# Side-chain swaps in an antibody Fv against a Knr4/Smi1-like protein

The target was a Knr4/Smi1-like domain-containing protein from Flavobacteriales.

Target sequence: MNNFILTEQVVTTLDVSNLEFEIGITLPEKYKEHILRFNGGCPDEKDCFKGKVIAHFYPIKYGKSPLEKTYDRIKDLLPNKFLNFAYDGGGNPFCFNLNDGINYGKIYYCPMDMGEVEPEFLANSFEEFMNGLTEDCDY

Starting Fv, numbered sequentially along each chain: VH: EVKLLESGGGLVQPGGSQKLSCAASGFYVDVIFMSWVRQAPGKGLEWIGEIKQDGDTINYTPSLKDKFIISRDNAKNTLYLQMSKVRSEDTALYYCARKGSSGSLYWGQGTTLTVSS VL: DIVMTQAAFSNPVTLGTSASISCRSSKSLQNRKSLRYFYWYLQKPGQSPQLLIYQASKRASGVPDRFSSSGSGTDFTLRISRVEAEDVGVYYCAQNAQGPYTFGGGTKLEIK

All structures and binding effects described here were computed, not measured.

## 1. Heavy 27 and 100, light 36

Introducing methionine in place of heavy Phe27, proline in place of heavy Gly100 and glutamate in place of light Arg36 was predicted to lower binding. The arginine's salt bridge with target Asp47 disappeared, although light Arg32 picked one up. Placing an acid near that aspartate was a plausible cost, but the heavy swaps may have contributed.

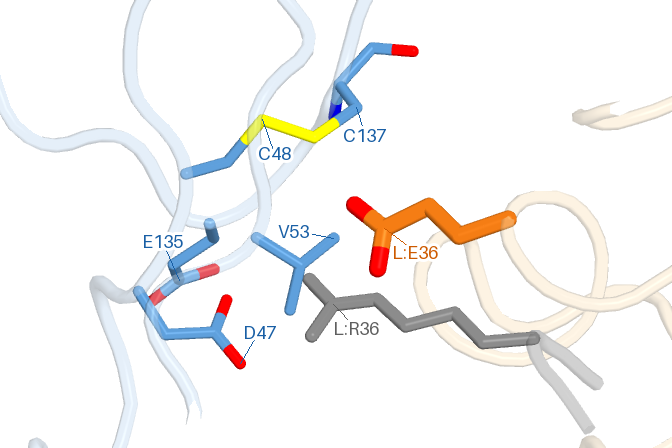
Glutamate (orange) in place of light Arg36 (gray), with target Asp47, Val53, Glu135 and Cys137 (blue). Dashes in these pictures mark polar contacts in a single prediction; the text follows the consensus of the predictions, so the two can differ.

## 2. Heavy 28 and 31

When histidine in place of heavy Tyr28 and asparagine in place of heavy Val31 were introduced, predicted binding improved, and this became the running best. Histidine lay against target Leu77, as tyrosine had. Asparagine kept valine's contact with target Met112, reached Ile74, and hydrogen-bonded to Arg73 and the Gly91 backbone. These additions may have helped, though neither swap was tested alone.

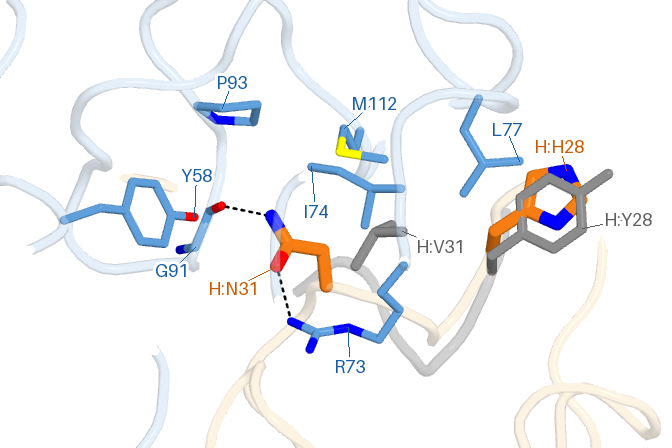
Asparagine in place of heavy Val31 and histidine in place of heavy Tyr28, with target Arg73, Leu77, Gly91 and Met112.

## 3. Heavy 33 and 57

With leucine in place of heavy Phe33 and glycine in place of heavy Thr57, computed binding came out weaker than for the running best. Leucine preserved the backbone hydrogen bond to target Gly90 but lost the ring's packing against Tyr87 and Gly91. Threonine had only grazed target Lys64, so the ring was the likelier loss: glycines expose flat backbone that suits an aromatic face.

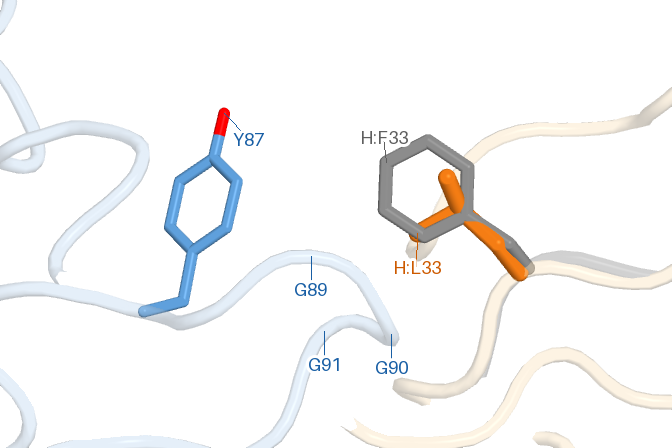
Leucine in place of heavy Phe33, with target Tyr87 and Gly89 to Gly91.

## 4. Heavy 33, light 33

Given leucine in place of heavy Phe33 and glutamate in place of light Lys33, recognition of the target was expected to deteriorate sharply. Leucine shed the same contacts as before. Glutamate gave up lysine's salt bridge with target Asp47 and its hydrogen bonds to the Pro43 and Asp44 backbone. The steeper fall than in variant 3 suggested that this acidic patch disfavored the charge reversal.

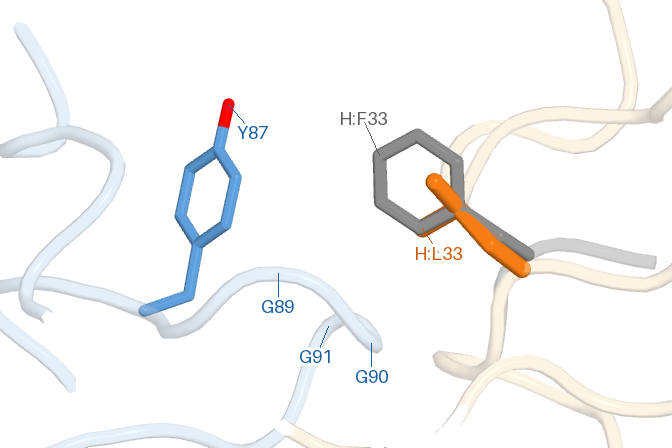
Leucine in place of heavy Phe33, beside target Tyr87, Gly90 and Gly91.

## 5. Heavy 28 and 53

Versus the running best, the variant with tyrosine in place of heavy His28 and phenylalanine in place of heavy Gln53 was predicted to bind about equally well, and was not kept. Either ring at heavy 28 rested on target Leu77. Phenylalanine retained contact with target Tyr87 and traded a hydrogen bond to Arg73 for packing against Tyr58, Ser65 and Thr70, perhaps an even exchange.

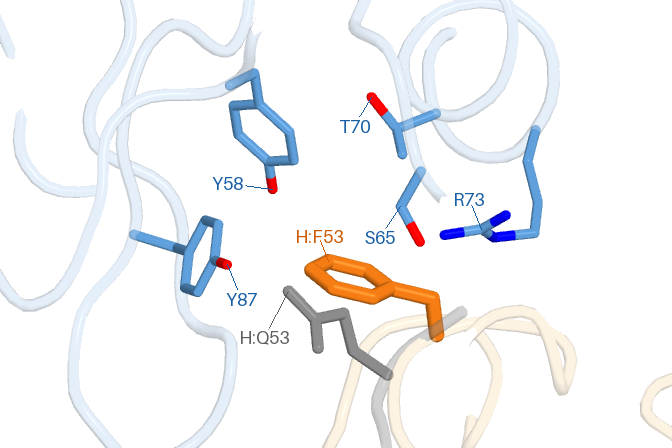
Phenylalanine in place of heavy Gln53, with target Tyr58, Ser65, Thr70 and Tyr87.

## 6. Heavy 32 and 101

Judged against the running best, the variant with leucine in place of heavy Ile32 and aspartate in place of heavy Ser101 had a firmer modelled hold, and both swaps were carried forward. Leucine stayed on target Asp113 but left Met112. Aspartate kept serine's backbone bond to target Gly89 and pressed against Asp88, despite their like charges. These contacts did not readily explain the gain, though new hydrogen bonds from heavy Asn31 to target Tyr58 and heavy Gln53 to target Tyr87 may have helped.

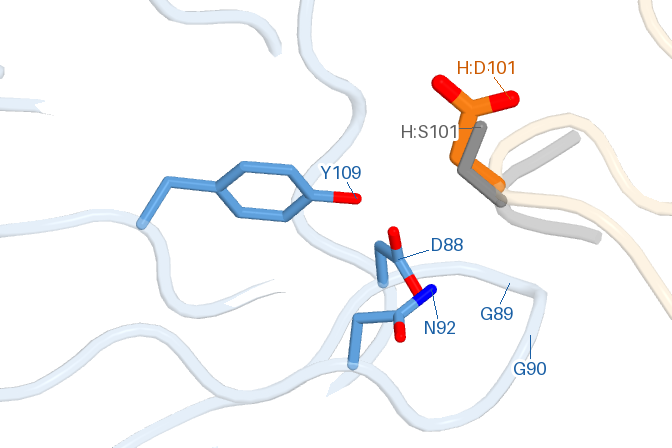
Aspartate in place of heavy Ser101, with target Asp88 and Gly89.

## 7. Heavy 27, 54 and 57

Introducing glutamine in place of heavy Phe27, leucine in place of heavy Asp54 and lysine in place of heavy Thr57 was predicted to lower binding greatly. Phenylalanine had leaned on target Asp113, aspartate had hydrogen-bonded to Ser65, and threonine had touched Lys64, which a lysine might repel. The variant could not be placed reliably on the target, so the cause remained uncertain.

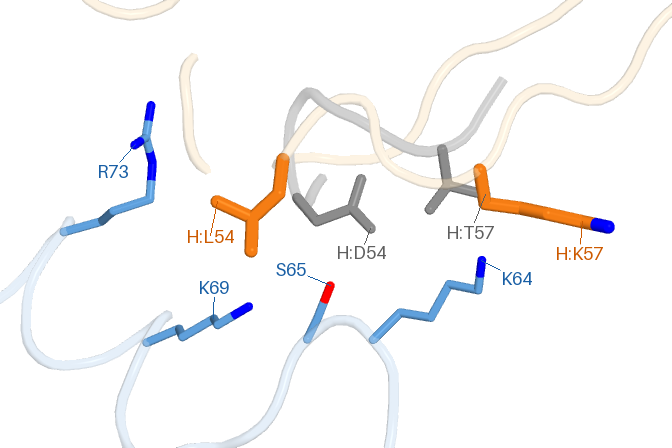
Leucine in place of heavy Asp54 and lysine in place of heavy Thr57, with target Lys64, Ser65 and Lys69.

## 8. Heavy 30 and 98

When lysines in place of heavy Asp30 and heavy Arg98 entered the running best, predicted binding declined. Heavy Lys30 added a salt bridge with target Asp76, and heavy Lys98 maintained the one with target Asp113. Bridges alone therefore did not explain the decline. Possible costs were positive charge crowding target Arg73, or the loss of arginine's broader grip on a carboxylate.

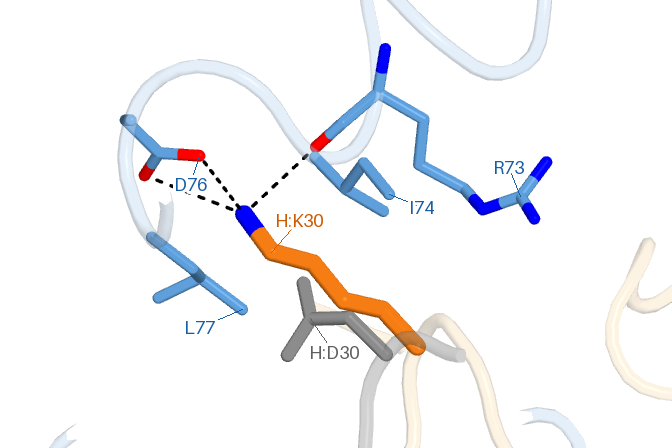
Lysine in place of heavy Asp30, with target Arg73, Asp76 and Leu77.

## 9. Heavy 99, light 36

With threonine in place of heavy Lys99 and valine in place of light Arg36, computed binding came out far weaker than for the running best. Threonine settled against target Gly90, which lysine had only brushed. Valine touched target Val53 but could not replace arginine's salt bridge with Asp47 or its hydrogen bond to the Glu135 backbone. As in variant 1, removing this arginine was the suspected cause.

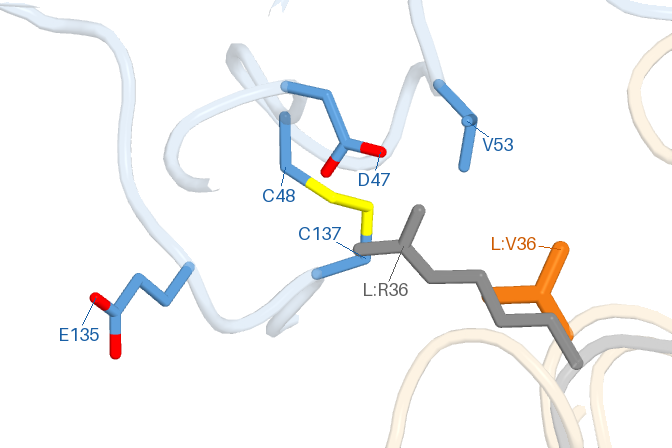
Valine in place of light Arg36, with target Asp47, Val53 and Glu135.

## 10. Heavy 53, light 37

Given serine in place of heavy Gln53 and leucine in place of light Tyr37, recognition was expected to deteriorate. Serine's backbone still bonded to target Arg73, but glutamine's hydrogen bond and packing with target Tyr87 were gone. The light swap removed only a faint contact with target Val53. Since phenylalanine had been tolerated at heavy 53, reach may have mattered more there than polarity.

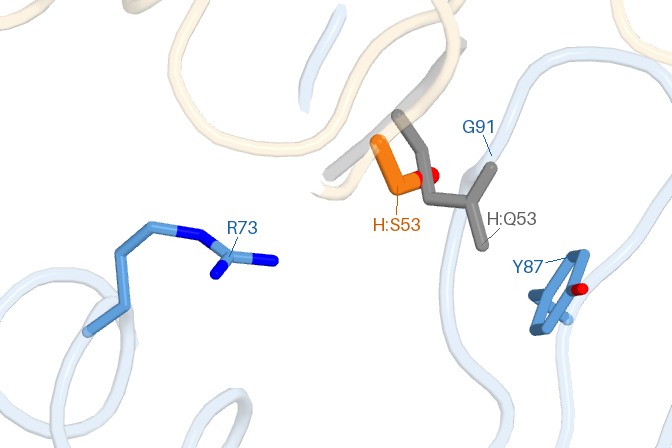
Serine in place of heavy Gln53, with target Arg73 and Tyr87.

## 11. Heavy 33 and 100

Versus the running best, the variant with tyrosine in place of heavy Phe33 and alanine in place of heavy Gly100 was predicted to be about as good a binder, and was not adopted. Tyrosine left target Tyr87 but covered Gly89 to Gly91, while alanine lost glycine's backbone bond to target Gly90. Beside the leucine variants, this suggested that either aromatic ring served at heavy 33.

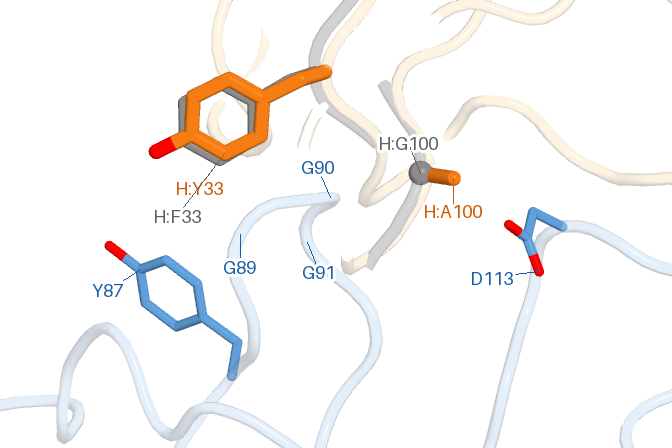
Tyrosine in place of heavy Phe33 and alanine in place of heavy Gly100, with target Tyr87, Gly89 to Gly91 and Asp113.

## 12. Heavy 26 and 98

Judged against the running best, the variant with aspartate in place of heavy Gly26 and serine in place of heavy Arg98 had a much looser modelled hold. No trustworthy arrangement of the complex emerged. Glycine had made a backbone bond to target Gly115, and arginine a salt bridge with target Asp113. Removing a positive charge while adding a negative one probably suited that acidic loop poorly.

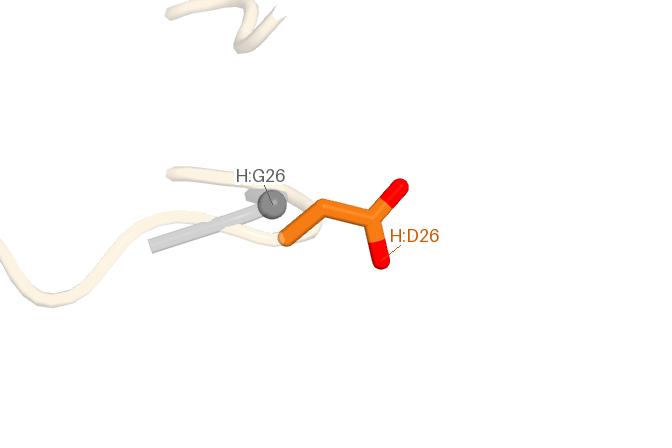
Aspartate in place of heavy Gly26, with no target residue near enough to draw.

## 13. Heavy 54 and 101, light 36

Introducing tyrosines in place of heavy Asp54 and heavy Asp101, with isoleucine in place of light Arg36, was predicted to lower binding severely. The old residues had bonded to target Ser65, Gly89 and Asp47, respectively, but the new complex was too uncertain to interpret. The missing arginine was again a suspect, as was the bulk of the rings.

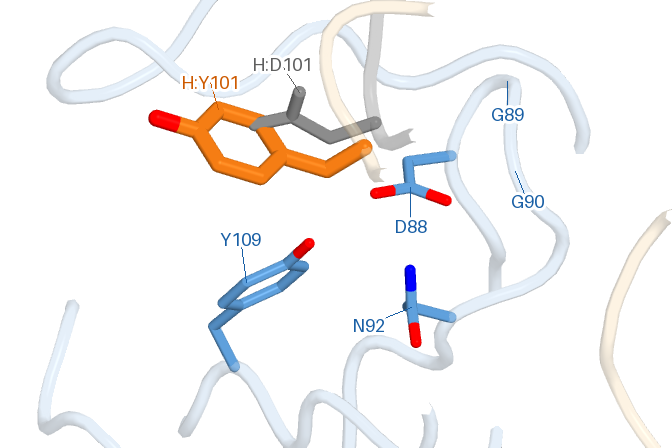
Tyrosine in place of heavy Asp101, with target Asp88, Gly89 and Tyr109.

## 14. Heavy 26, 30 and 31

When serine in place of heavy Gly26, glutamate in place of heavy Asp30 and threonine in place of heavy Asn31 were introduced, predicted binding improved, giving a new running best. Serine kept the backbone bond to target Gly115, glutamate stayed on Leu77, and threonine on Met112. Asparagine's hydrogen bonds vanished, so they were apparently dispensable. New ones joined heavy Gln53 to target Tyr58 and heavy Asp56 to target Ser65, but the contacts offered no clear reason for the gain.

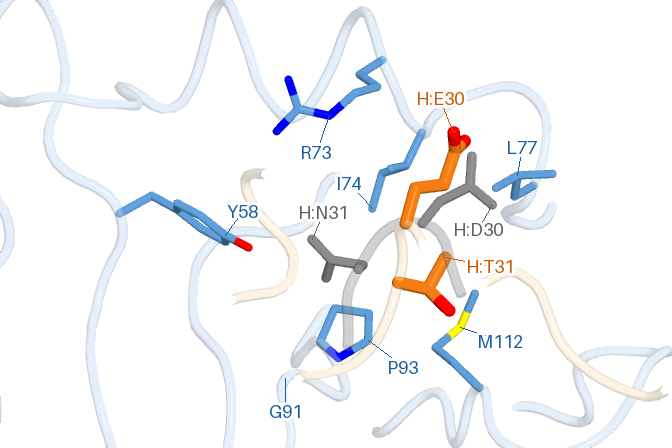
Threonine in place of heavy Asn31 and glutamate in place of heavy Asp30, with target Arg73, Leu77 and Met112.

## 15. Heavy 32 and 100, light 33

With arginine in place of heavy Leu32, histidine in place of heavy Gly100 and arginine in place of light Lys33, computed binding came out weaker than for the running best. Heavy Arg32 left target Met112 and formed a salt bridge with Asp113, while histidine kept the backbone bond to target Gly90. Light Arg33 touched target Cys42 instead of bonding to Asp44 and Asp47. The Fv also shifted, losing contacts with target Gly115 and Leu77, which may have outweighed the new bridge.

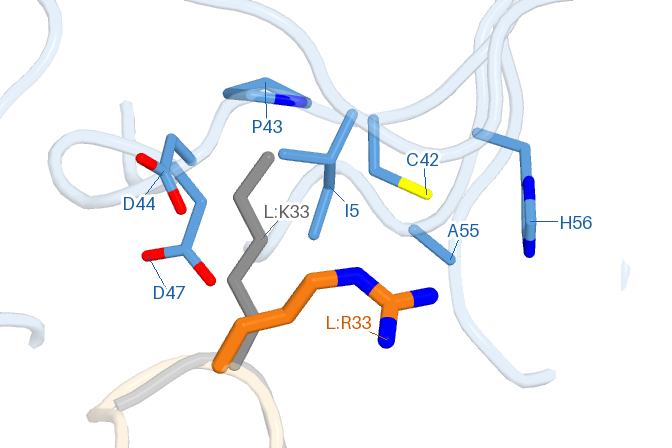
Arginine in place of light Lys33, with the old binder overlaid on the new pose, beside target Cys42, Asp44 and Asp47.

## The resulting design

Variant 14 was the best overall, with a confidently modelled interface and far better predicted binding than the start. It carried heavy Ser26, His28, Glu30, Thr31, Leu32 and Asp101, with the light chain unchanged.

Final Fv: VH: EVKLLESGGGLVQPGGSQKLSCAASSFHVETLFMSWVRQAPGKGLEWIGEIKQDGDTINYTPSLKDKFIISRDNAKNTLYLQMSKVRSEDTALYYCARKGDSGSLYWGQGTTLTVSS VL: DIVMTQAAFSNPVTLGTSASISCRSSKSLQNRKSLRYFYWYLQKPGQSPQLLIYQASKRASGVPDRFSSSGSGTDFTLRISRVEAEDVGVYYCAQNAQGPYTFGGGTKLEIK

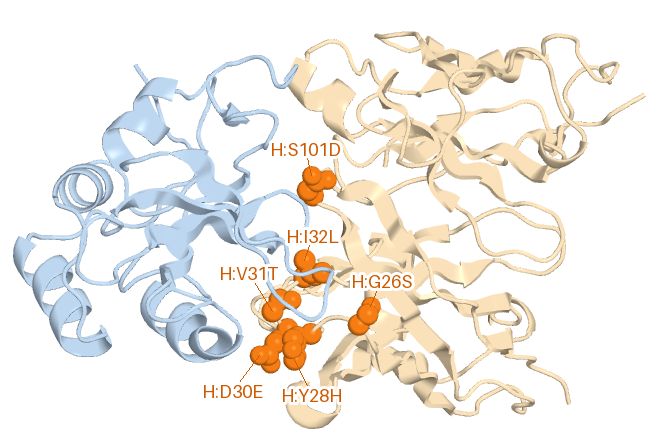
The final complex, with the target pale blue, the binder pale orange and side chains that differ from the start as orange spheres.

## What the predictions favored

Because swaps always came in groups, each preference remained an inference. On the light chain, the predictions favored Lys33 and Arg36 facing target Asp47. Every variant replacing either fared worse, even one that kept the positive charge.

On the heavy chain, they favored an aromatic ring at 33 over target Gly90 and Gly91, arginine at 98 against target Asp113, and a side chain larger than serine at 53. Variants that changed heavy Phe27, Asp54 or Thr57 also lost ground. The improving swaps lay mostly in the first heavy-chain loop, which ended with a ring at 28 and an acid at 30 on target Leu77, and uncharged residues at 31 and 32 on target Met112.

The predictions argued against acids facing target Asp47, leucine at heavy 33, and treating an added salt bridge as a gain without checking what was lost elsewhere.